Antibody substitutions at a loop-rich site on a nitrite reductase subunit

A glutamate in a surface loop, ringed by polar side chains from both antibody chains, marks this site on the small subunit of nitrite reductase (NAD(P)H) from Gammaproteobacteria. The binder is an antibody Fv. Every structure here is a prediction, and every binding outcome is computed rather than measured.

Target sequence: MSQLTSNDGQPNWVKVADKSQLFPNTGVCALVNQQQIAIFWDQHKDQLFAVSNYCPFSKANVLSRGLIGDYQGQSMLAAPTYKQRFNLETGECFDDEHVSIAVYPIKESNGEILIAA

Starting design: VH: EVQLVQSGAEVKKPGASVKVSCKASGYGSSFLYSHWVRQAPGQGLEWIGGISTVTGNTKYRQKFQGRVTMTADTSTSTVYMELSSLRSEDTAVYYCARKRILRYRGVGSPSFAVWGQGTLVTVSS VL: DVQVTQSPSSLSASVGDRVTITCRSSQSVLSEYGINVLSWYLHKPGKAPQLLIYEASKRESGVPDRFSGSGSGTDFTLTISSLQPEDFATYYCMQSLDDPYTFGQGTKVEIK

The predicted pose of the binder on its target:
């Protein structure tokens, strides 16, 4: 059984970047299966996050340009224009419980950044 | 899987208060929003209110406003609901509930995919 | 408050029957994001409610495919295509677009 690929529910990991292409606390956007995915490296927690680049409030692919921070121990993303805040782990919006953004599994392996999308 | 475990059954006299706890554990226990729903004997389900577990902001059904207080302790992943000035009509099973973490979707809606086991509160005169 | 009314209040059915329950809200539950914010629950005495259908028509993980939901706006239907012994329970719809969140009064499905 292959651990790297599966059509039946196993994560299909895709390399999207080398770790050296990431900057602390600054988002980068990757195109994965024709979906724009925003990637953040929270330097303080040494933790990676991958979320949809699409902001439902501005209706544009802008979330990689957002600012990350901490809100009471939760990693937070503030959207660019209107500053709505999202939990980077869960995708939940702090400002509207009816809104979430998609989140994706992400890991570093051998200096490479991999996303299951 | 996130699991919600509630405190045990309570028996109270009219006019007293009750405080029910709901502890989240397991994968995804950092959900932002937690809700409380009750069912009195012979009655349907009734939403009481909800709380953002991080900001502490609350929303309550009007009939409970002034008698209910919801709080959260993020360090223990626990939410609380306190109902005061108890009446016999408050006899019910009280549930905490949360939505599931959304994956691979851009927008979701509140629906209660995860429930606590329920806490029976009996108010006897 | 958004009123949510289920029909019927109760029904008797046999294993294998097709069961249809309706839910009507006094206001549209279609969000500005194009999502019908209506969910269906199964509830048995002594157990927590179980989510069956969310966003009007989407089946929750682990729910058998005999359960389906349909409808939009104000009118919604839960269908059980072939009733099984474990399906005798009380069913609730809930709108969660507007505060306060409101449940229908419930539909008790009993064995005939």
């Amino acid at each position: 059984m292959s651990q790297l690929t599966s059509n039946d529910g196993q994560p299909n990991w895709v390399k999207v970047a080398d770790k050296s292409q990431l900057f602390p606390n600054t988002g980068v956007c990757a195109l994965v299966n024709q979906q724009q995915i925003a990637i953040f490296w929270d330097q303080h927690k040494d933790q990676l996050f991958a979320v949809s680049n699409y902001c439902p409030f501005s209706k544009a692919n802008v979330l990689s340009r957002g600012l990350i921070g901490d809100y009471q121990g939760q990693s937070m993303l503030a959207a660019p224009t209107y500053k709505q805040r999202f939990n980077l782990e869960t995708g939940e919006c702090f400002d509207d419980e009816h809104v979430s953004i998609a989140v994706y599994p992400i890991k570093e392996s051998n200096g490479e950044i991999l996303i299951a999308a | 899987e996130v699991q919600l475990v509630q405190s045990g059954a309570e028996v109270k006299k009219p006019g007293a208060s009750v405080k029910v706890s709901c502890k989240a554990s397991g994968y995804g226990s950092s959900f932002l929003y937690s809700h409380w729903v009750r069912q009195a004997p012979g009655q349907g389900l009734e939403w009481i209110g909800g709380i953002s577990t991080v900001t502490g902001n609350t929303k309550y059904r009007q009939k409970f406003q002034g008698r209910v207080t919801m709080t959260a302790d993020t360090s223990t992943s626990t939410v609380y609901m306190e109902l005061s000035s108890l009446r016999s009509e408050d006899t019910a099973v009280y549930y905490c509930a949360r939505k599931r973490i959304l994956r691979y979707r851009g927008v979701g809606s509140p629906s209660f995919a995860v429930w606590g086991q329920g806490t029976l509160v009996t108010v006897s005169s | 408050d958004v009123q949510v009314t289920q029909s019927p209040s109760s029904l008797s059915a046999s294993v294998g029957d097709r069961v249809t329950i309706t839910c009507r809200s006094s206001q549209s539950v279609l969000s500005e994001y194009g999502i019908n914010v209506l969910s269906w629950y199964l509830h048995k005495p002594g157990k927590a409610p179980q989510l069956l259908i969310y966003e009007a028509s989407k089946r929750e993980s682990g729910v058998p495919d005999r359960f389906s939901g349909s409808g939009s706006g104000t009118d919604f239907t839960l269908t059980i295509s072939s009733l099984q012994p474990e399906d005798f329970a009380t069913y609730y719809c809930m709108q969660s677009l507007d505060d306060p969140y409101t449940f229908g009064q419930g539909t008790k499905v009993e064995i005939k």

H: and L: mark the antibody's heavy and light chains, and residues without a prefix belong to the target. Numbering is sequential along each chain. The glutamate is E97, which initially forms a salt bridge with H:K59 and hydrogen bonds with H:H35 and L:Y101. Each step modifies the working design, the best so far, and is compared with it.

1. The substitutions are G to A at position H:108 and L to D at position L:97. The glycine, in CDR-H3, grazes H98, V99 and S100, while the leucine's backbone, in CDR-L3, hydrogen-bonds to H98. The pair is predicted to be neutral and is not kept. H:A108 gains a backbone hydrogen bond to S100, but L:D97 loses the bond to H98, so gains and losses may cancel.

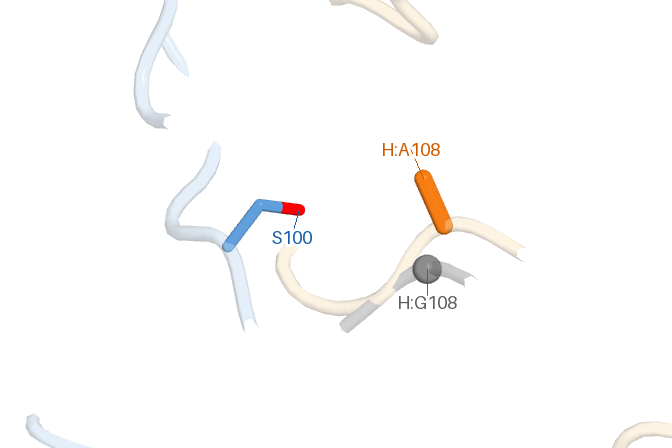
G to A at position H:108 is shown beside S100, with the old residue gray, the new one orange and the target blue. Each close-up shows one of several predicted models, with close polar atoms joined by dashes; the discussion ignores those that don't recur across predictions.

2. In CDR-H3, L to D at position H:102 accompanies G to N at position H:106. The leucine brushes V103, and the glycine lies lightly against S100 through A102. Computed binding goes up, and both substitutions enter the working design. H:N106 hydrogen-bonds to the A102 backbone and H:R103 to the E89 backbone, while H:D102 has no lasting contact. An amide suits exposed backbone, which may explain the gain, though either substitution could contribute.

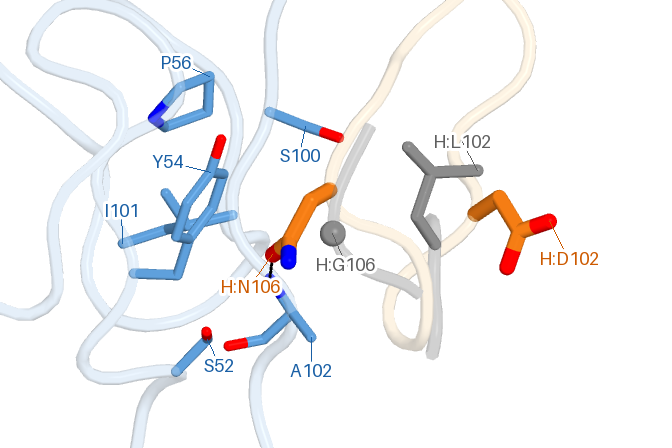
G to N at position H:106 and L to D at position H:102 appear with S52, Y54 and S100 through A102.

3. Next come Y to F at position H:104 and N to Y at position H:106. The original tyrosine rests against L4, V103 and P105, and the asparagine bonds to the A102 backbone. Predicted affinity decreases, so the working design stands. H:F104 retains only L4, H:Y106 makes glancing contacts, and H:R103 and H:V107 lose hydrogen bonds. A bulky ring replacing the amide may unsettle this stretch of CDR-H3.

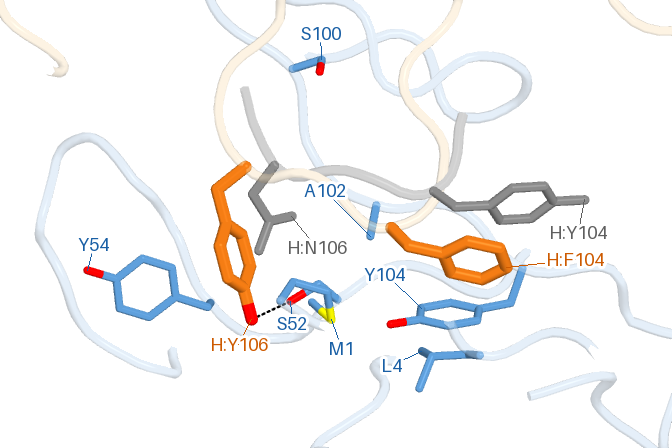
N to Y at position H:106 and Y to F at position H:104 are drawn with L4, S100, A102 and Y104.

4. This step pairs F to G at position H:31, in CDR-H1, with G to T at position H:108. The phenylalanine hardly reaches Q74, while the backbone of H:G108 bonds to H98 and S100. The calculation favors the pair, and both are carried forward. H:T108 nestles against H98, V99 and S100. New hydrogen bonds link H:S30 to E89, H:L32 to E92 and H:V54 to Q72, although others to E97 and H98 disappear. Threonine may fill spare space while removal of the ring lets CDR-H1 settle.

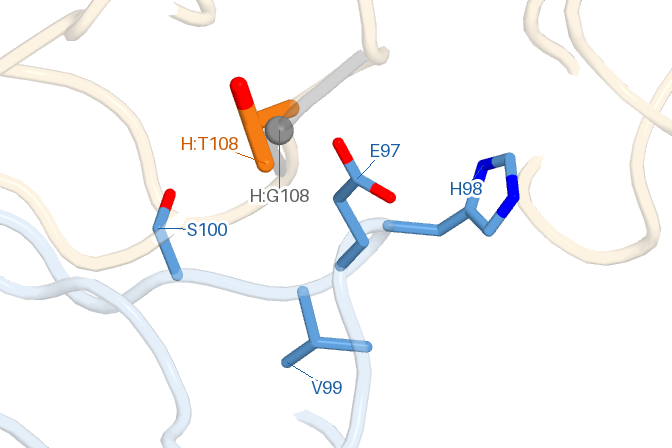
G to T at position H:108 is shown against E97, H98, V99 and S100.

5. CDR-H3 receives I to L at position H:101, R to Q at position H:103 and P to A at position H:110. The isoleucine contacts T90 and E92, the arginine bonds to the E89 and V103 backbones, and the proline lies against E97 and H98. The set is computed to be unfavorable and is dropped. H:L101 keeps the same partners, but H:Q103 loses E89 and H:A110 scarcely meets the target. The shorter side chains at H:103 and H:110 probably give up useful contact.

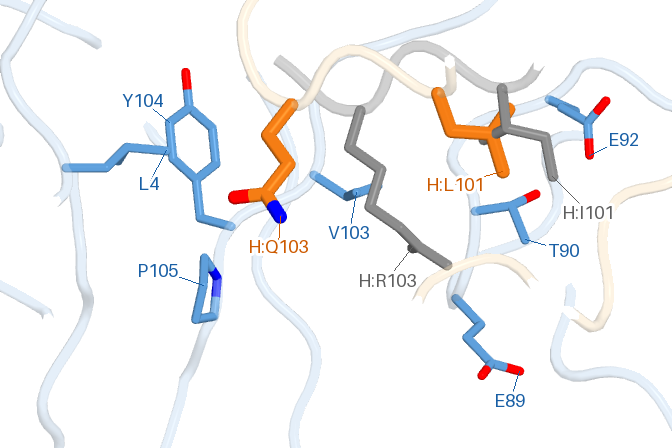
R to Q at position H:103 and I to L at position H:101 appear with E89, T90, E92 and V103.

6. The substitutions are L to K at position H:32 and S to K at position L:96. The leucine sits against E92 and F94, with a backbone bond to E92, and the serine skims H98. Computed binding goes down sharply, and neither is kept. H:K32 preserves the leucine's contacts and L:K96 forms a salt bridge with E97, though H:S30 loses E89 and H:V54 loses packing against Q72. These contacts do not explain so large a drop. Partly burying the new charges is one possible cost.

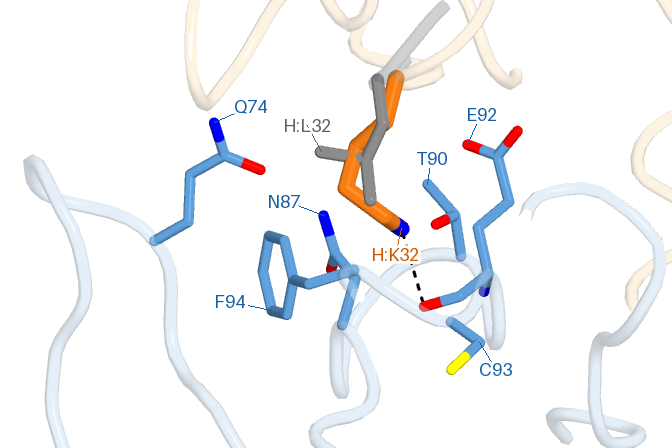
L to K at position H:32 is drawn beside E92, C93 and F94.

7. V to T at position H:54, in CDR-H2, joins I to Y at position H:101 and N to Y at position H:106. The valine touches Y71, Q72, Q74 and F94, the isoleucine touches T90 and E92, and the asparagine bonds to S52 and A102. The combination is predicted to be deleterious and is set aside. H:T54 packs less widely, H:Y101 shifts toward E89, and H:Y106 leans on A102 without hydrogen bonding. H:R103 and H:R105 lose their backbone pairing with the target, suggesting that the rings displace CDR-H3.

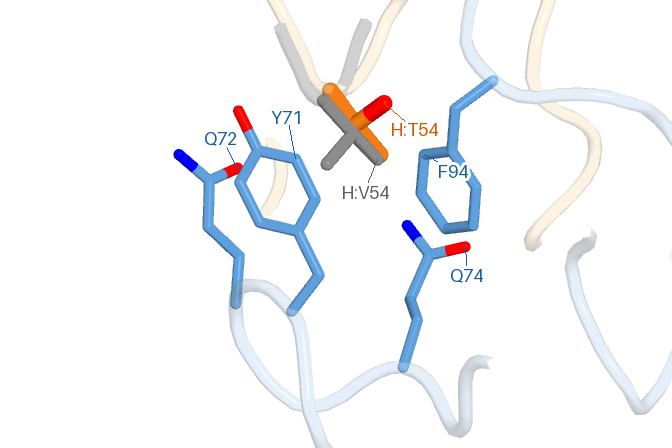
V to T at position H:54 is shown with Y71, Q72, Q74 and F94.

8. Here L to I at position H:32 comes with Y to F at position H:104. The leucine contacts E92 and F94, and the tyrosine contacts L4, Y104 and P105. Predicted affinity is about the same, leaving the working design unchanged. H:I32 reproduces the leucine's contacts and H:F104 keeps L4 and P105, with some hydrogen bonds lost or gained elsewhere. Similar nonpolar side chains appear to serve, and the tyrosine hydroxyl seems dispensable.

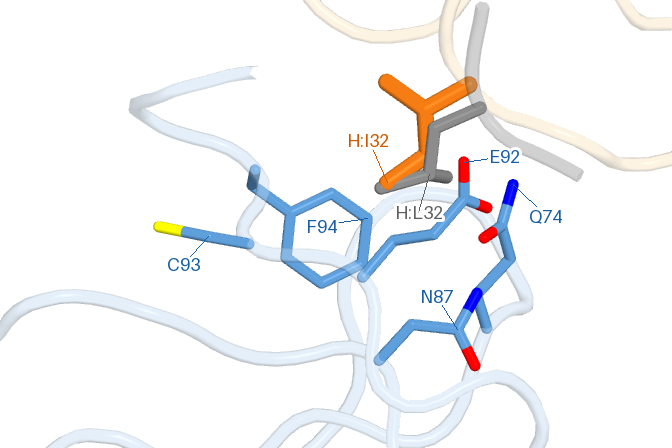
L to I at position H:32 appears beside N87, E92 and F94.

9. This variant carries Y to L at position H:33 and I to P at position H:101. The tyrosine hydrogen-bonds to the C93 and F94 backbones and rests on E97, while the isoleucine covers T90 and E92. The calculation strongly disfavors the pair, which is discarded. H:L33 still touches E97 but has no hydroxyl for those bonds. H:P101 keeps only T90, and H:R103 unpairs from V103. Both the missing hydroxyl and proline's constrained backbone could be responsible.

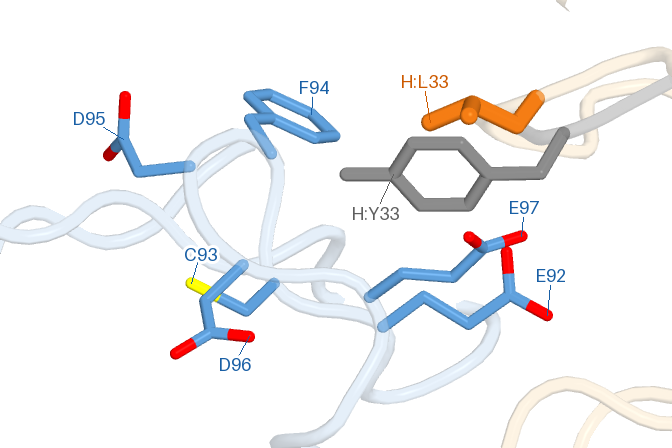
Y to L at position H:33 is drawn against the target loop from E92 to E97.

10. The substitutions are S to V at position H:52, K to R at position H:99 and Y to L at position H:104. The serine grazes F94, the lysine forms a salt bridge with E92, and the tyrosine lies against L4, Y104 and P105. Predicted affinity increases, and all three join the working design. H:R99 trades the salt bridge for a hydrogen bond to the E97 backbone, which H:Y33 now also reaches. H:V52 remains marginal, and H:L104 rests on Y104. Better bonding around E97 is a plausible cause, but no substitution is isolated.

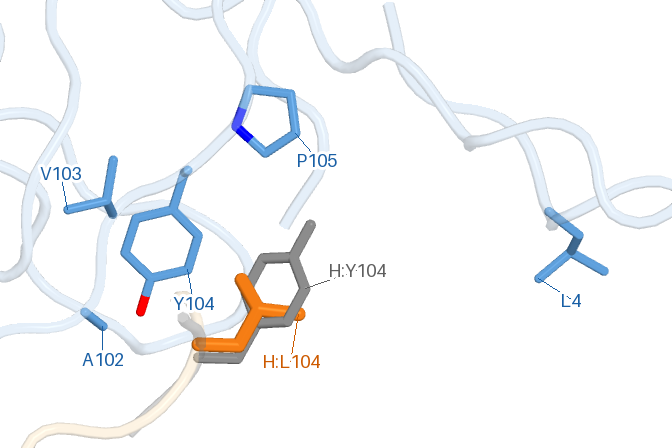
Y to L at position H:104 is shown with L4, V103, Y104 and P105.

11. R to E at position H:103 is combined with N to S at position H:106 and P to R at position H:110. The original arginine engages E89, T90 and V103, the asparagine bonds to A102, and the proline contacts E97 and H98. Computed binding goes down steeply, and the working design stays. The variant cannot be placed reliably on the target, so its contacts are unknown. Repulsion between H:E103 and E89, or crowding by H:R110, can only be conjectured.

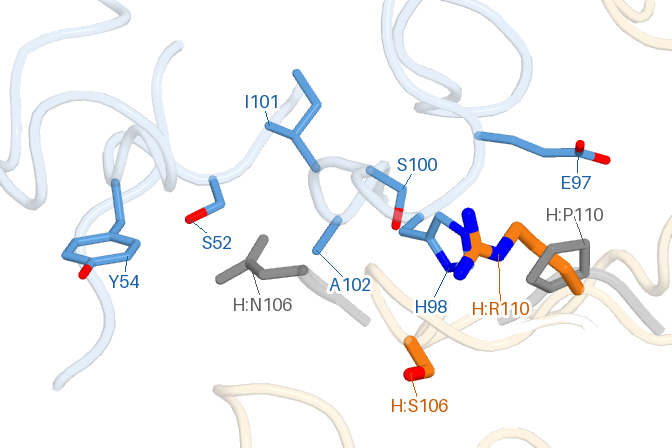
N to S at position H:106 and P to R at position H:110 are laid onto the earlier design's pose near E97, H98 and A102.

12. This step makes S to R at position H:30, G to H at position H:31 and T to K at position H:108. The serine bonds to N87 and E89, the glycine brushes T90 and E92, and the threonine holds H98 through packing and backbone pairing. The set is computed to be unfavorable and is not adopted. H:R30 bonds instead to the G73 backbone, H:H31 adds little, and H:K108 moves to S100. H:V107 gains bonds to S100 while H:R105 unpairs from A102, so the longer side chains may shift the loops into a poorer fit.

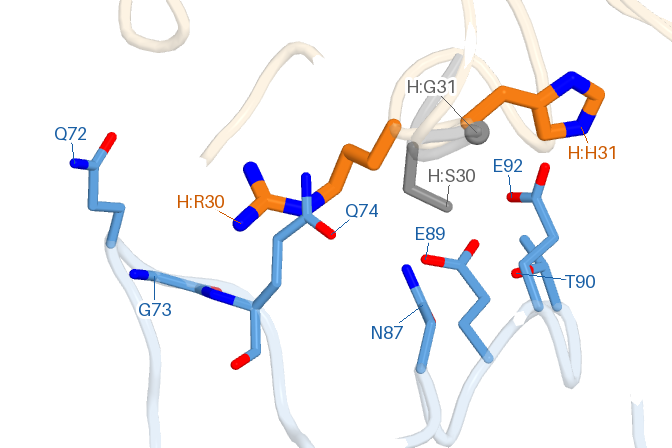
S to R at position H:30 and G to H at position H:31 appear with G73, N87, E89 and E92.

13. I to Y at position H:101 is tried with L to D at position H:104. The isoleucine sits on T90 and E92, and the leucine on Y104. Predicted affinity decreases greatly, and both are dropped. H:Y101 keeps T90 and bonds to the E89 backbone but leaves E92, while H:D104 only skims M1 and A102. Losing nonpolar contact with Y104 and adding negative charge near an acidic site may both hurt, as may the larger ring.

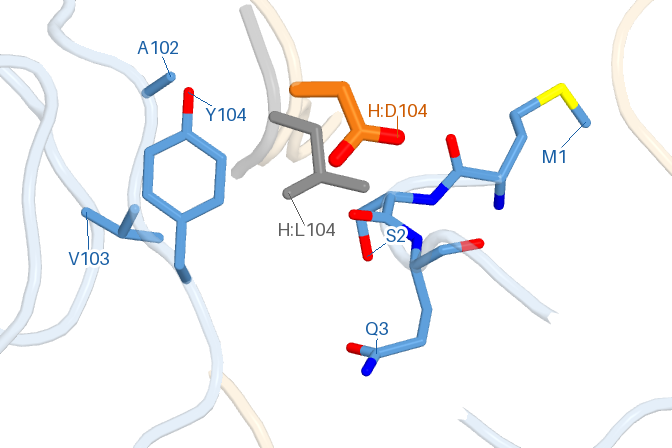
L to D at position H:104 is drawn with M1, A102, V103 and Y104.

14. The pair here is T to F at position H:55 and R to Q at position H:105. The threonine touches Y71, and the arginine's backbone bonds to S100 and A102. The variant is disfavored by the calculation and is not kept. H:F55 spreads across Y71, M76 and F94, but H:Q105 has no persistent partner. The lost backbone bonds may outweigh the added aromatic contact.

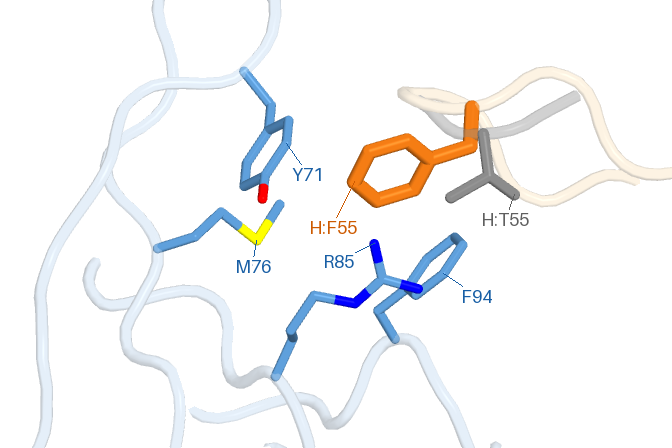
T to F at position H:55 is shown among Y71, M76, R85 and F94.

15. Y to W at position H:33 accompanies N to L at position H:106. The tyrosine bonds to the backbones of C93, F94, D96 and E97, and the asparagine to that of A102. The pair is predicted to be deleterious, so the working design holds. H:W33 lies against D96 and E97 but bonds only to C93. H:L106 meets Y54 and S100 while giving up the A102 bond. Added bulk seems a poor exchange for polar groups matched to the target backbone.

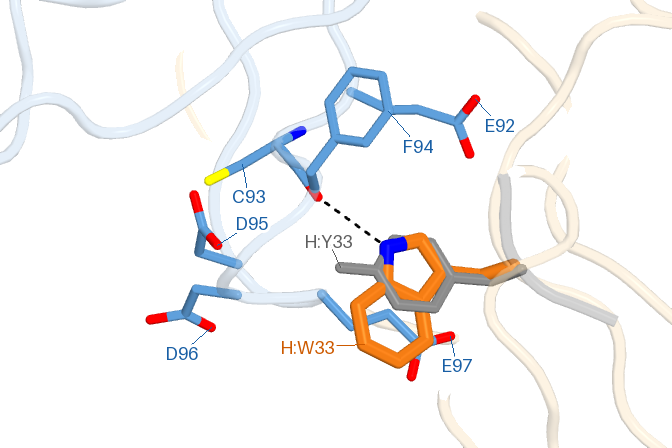
Y to W at position H:33 appears beside C93, F94, D96 and E97.

The best design overall is the working design from step 10: VH: EVQLVQSGAEVKKPGASVKVSCKASGYGSSGLYSHWVRQAPGQGLEWIGGIVTVTGNTKYRQKFQGRVTMTADTSTSTVYMELSSLRSEDTAVYYCARRRIDRLRNVTSPSFAVWGQGTLVTVSS VL: DVQVTQSPSSLSASVGDRVTITCRSSQSVLSEYGINVLSWYLHKPGKAPQLLIYEASKRESGVPDRFSGSGSGTDFTLTISSLQPEDFATYYCMQSLDDPYTFGQGTKVEIK

It carries H:D102 and H:N106 from step 2, H:G31 and H:T108 from step 4, and H:V52, H:R99 and H:L104 from step 10, with the light chain unchanged. Its computed binding is far better than that of the start, and its interface is predicted with moderate confidence.

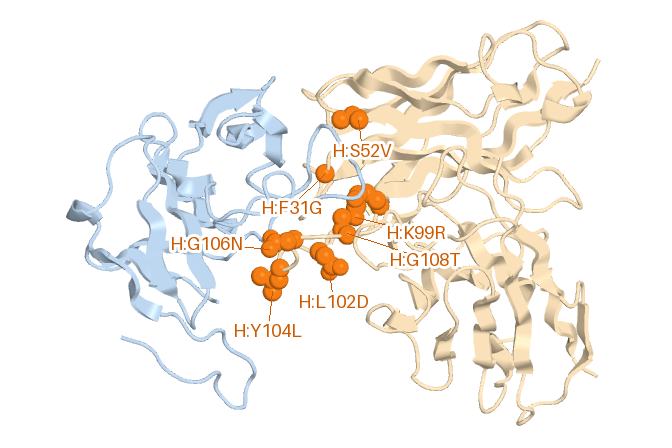
The whole final complex has the target in pale blue, the binder in pale orange and the side chains that differ from the start as orange spheres.

The predictions favor a binder that hydrogen-bonds to this target's exposed loop backbone, although grouped substitutions make each positional preference an inference. Tyrosine at H:33 and arginine at H:99 serve the stretch from C93 to E97, while H:H35, H:K59 and L:Y101 supply polar partners for E97. Arginines at H:103 and H:105 pair their backbones with V103 and A102, supported by the small amide of H:N106.

Around these bonds, the calculation favors small residues at H:30 and H:31, aliphatic side chains at H:32, H:54, H:101 and H:104, and compact threonine and proline at H:108 and H:110 against H98. It disfavors variants that replace H:Y33 or H:N106, put tyrosine or proline at H:101, place acids at H:103 or H:104, or bring long positive side chains into packing positions such as H:32, H:108 and H:110, despite the site's acidity.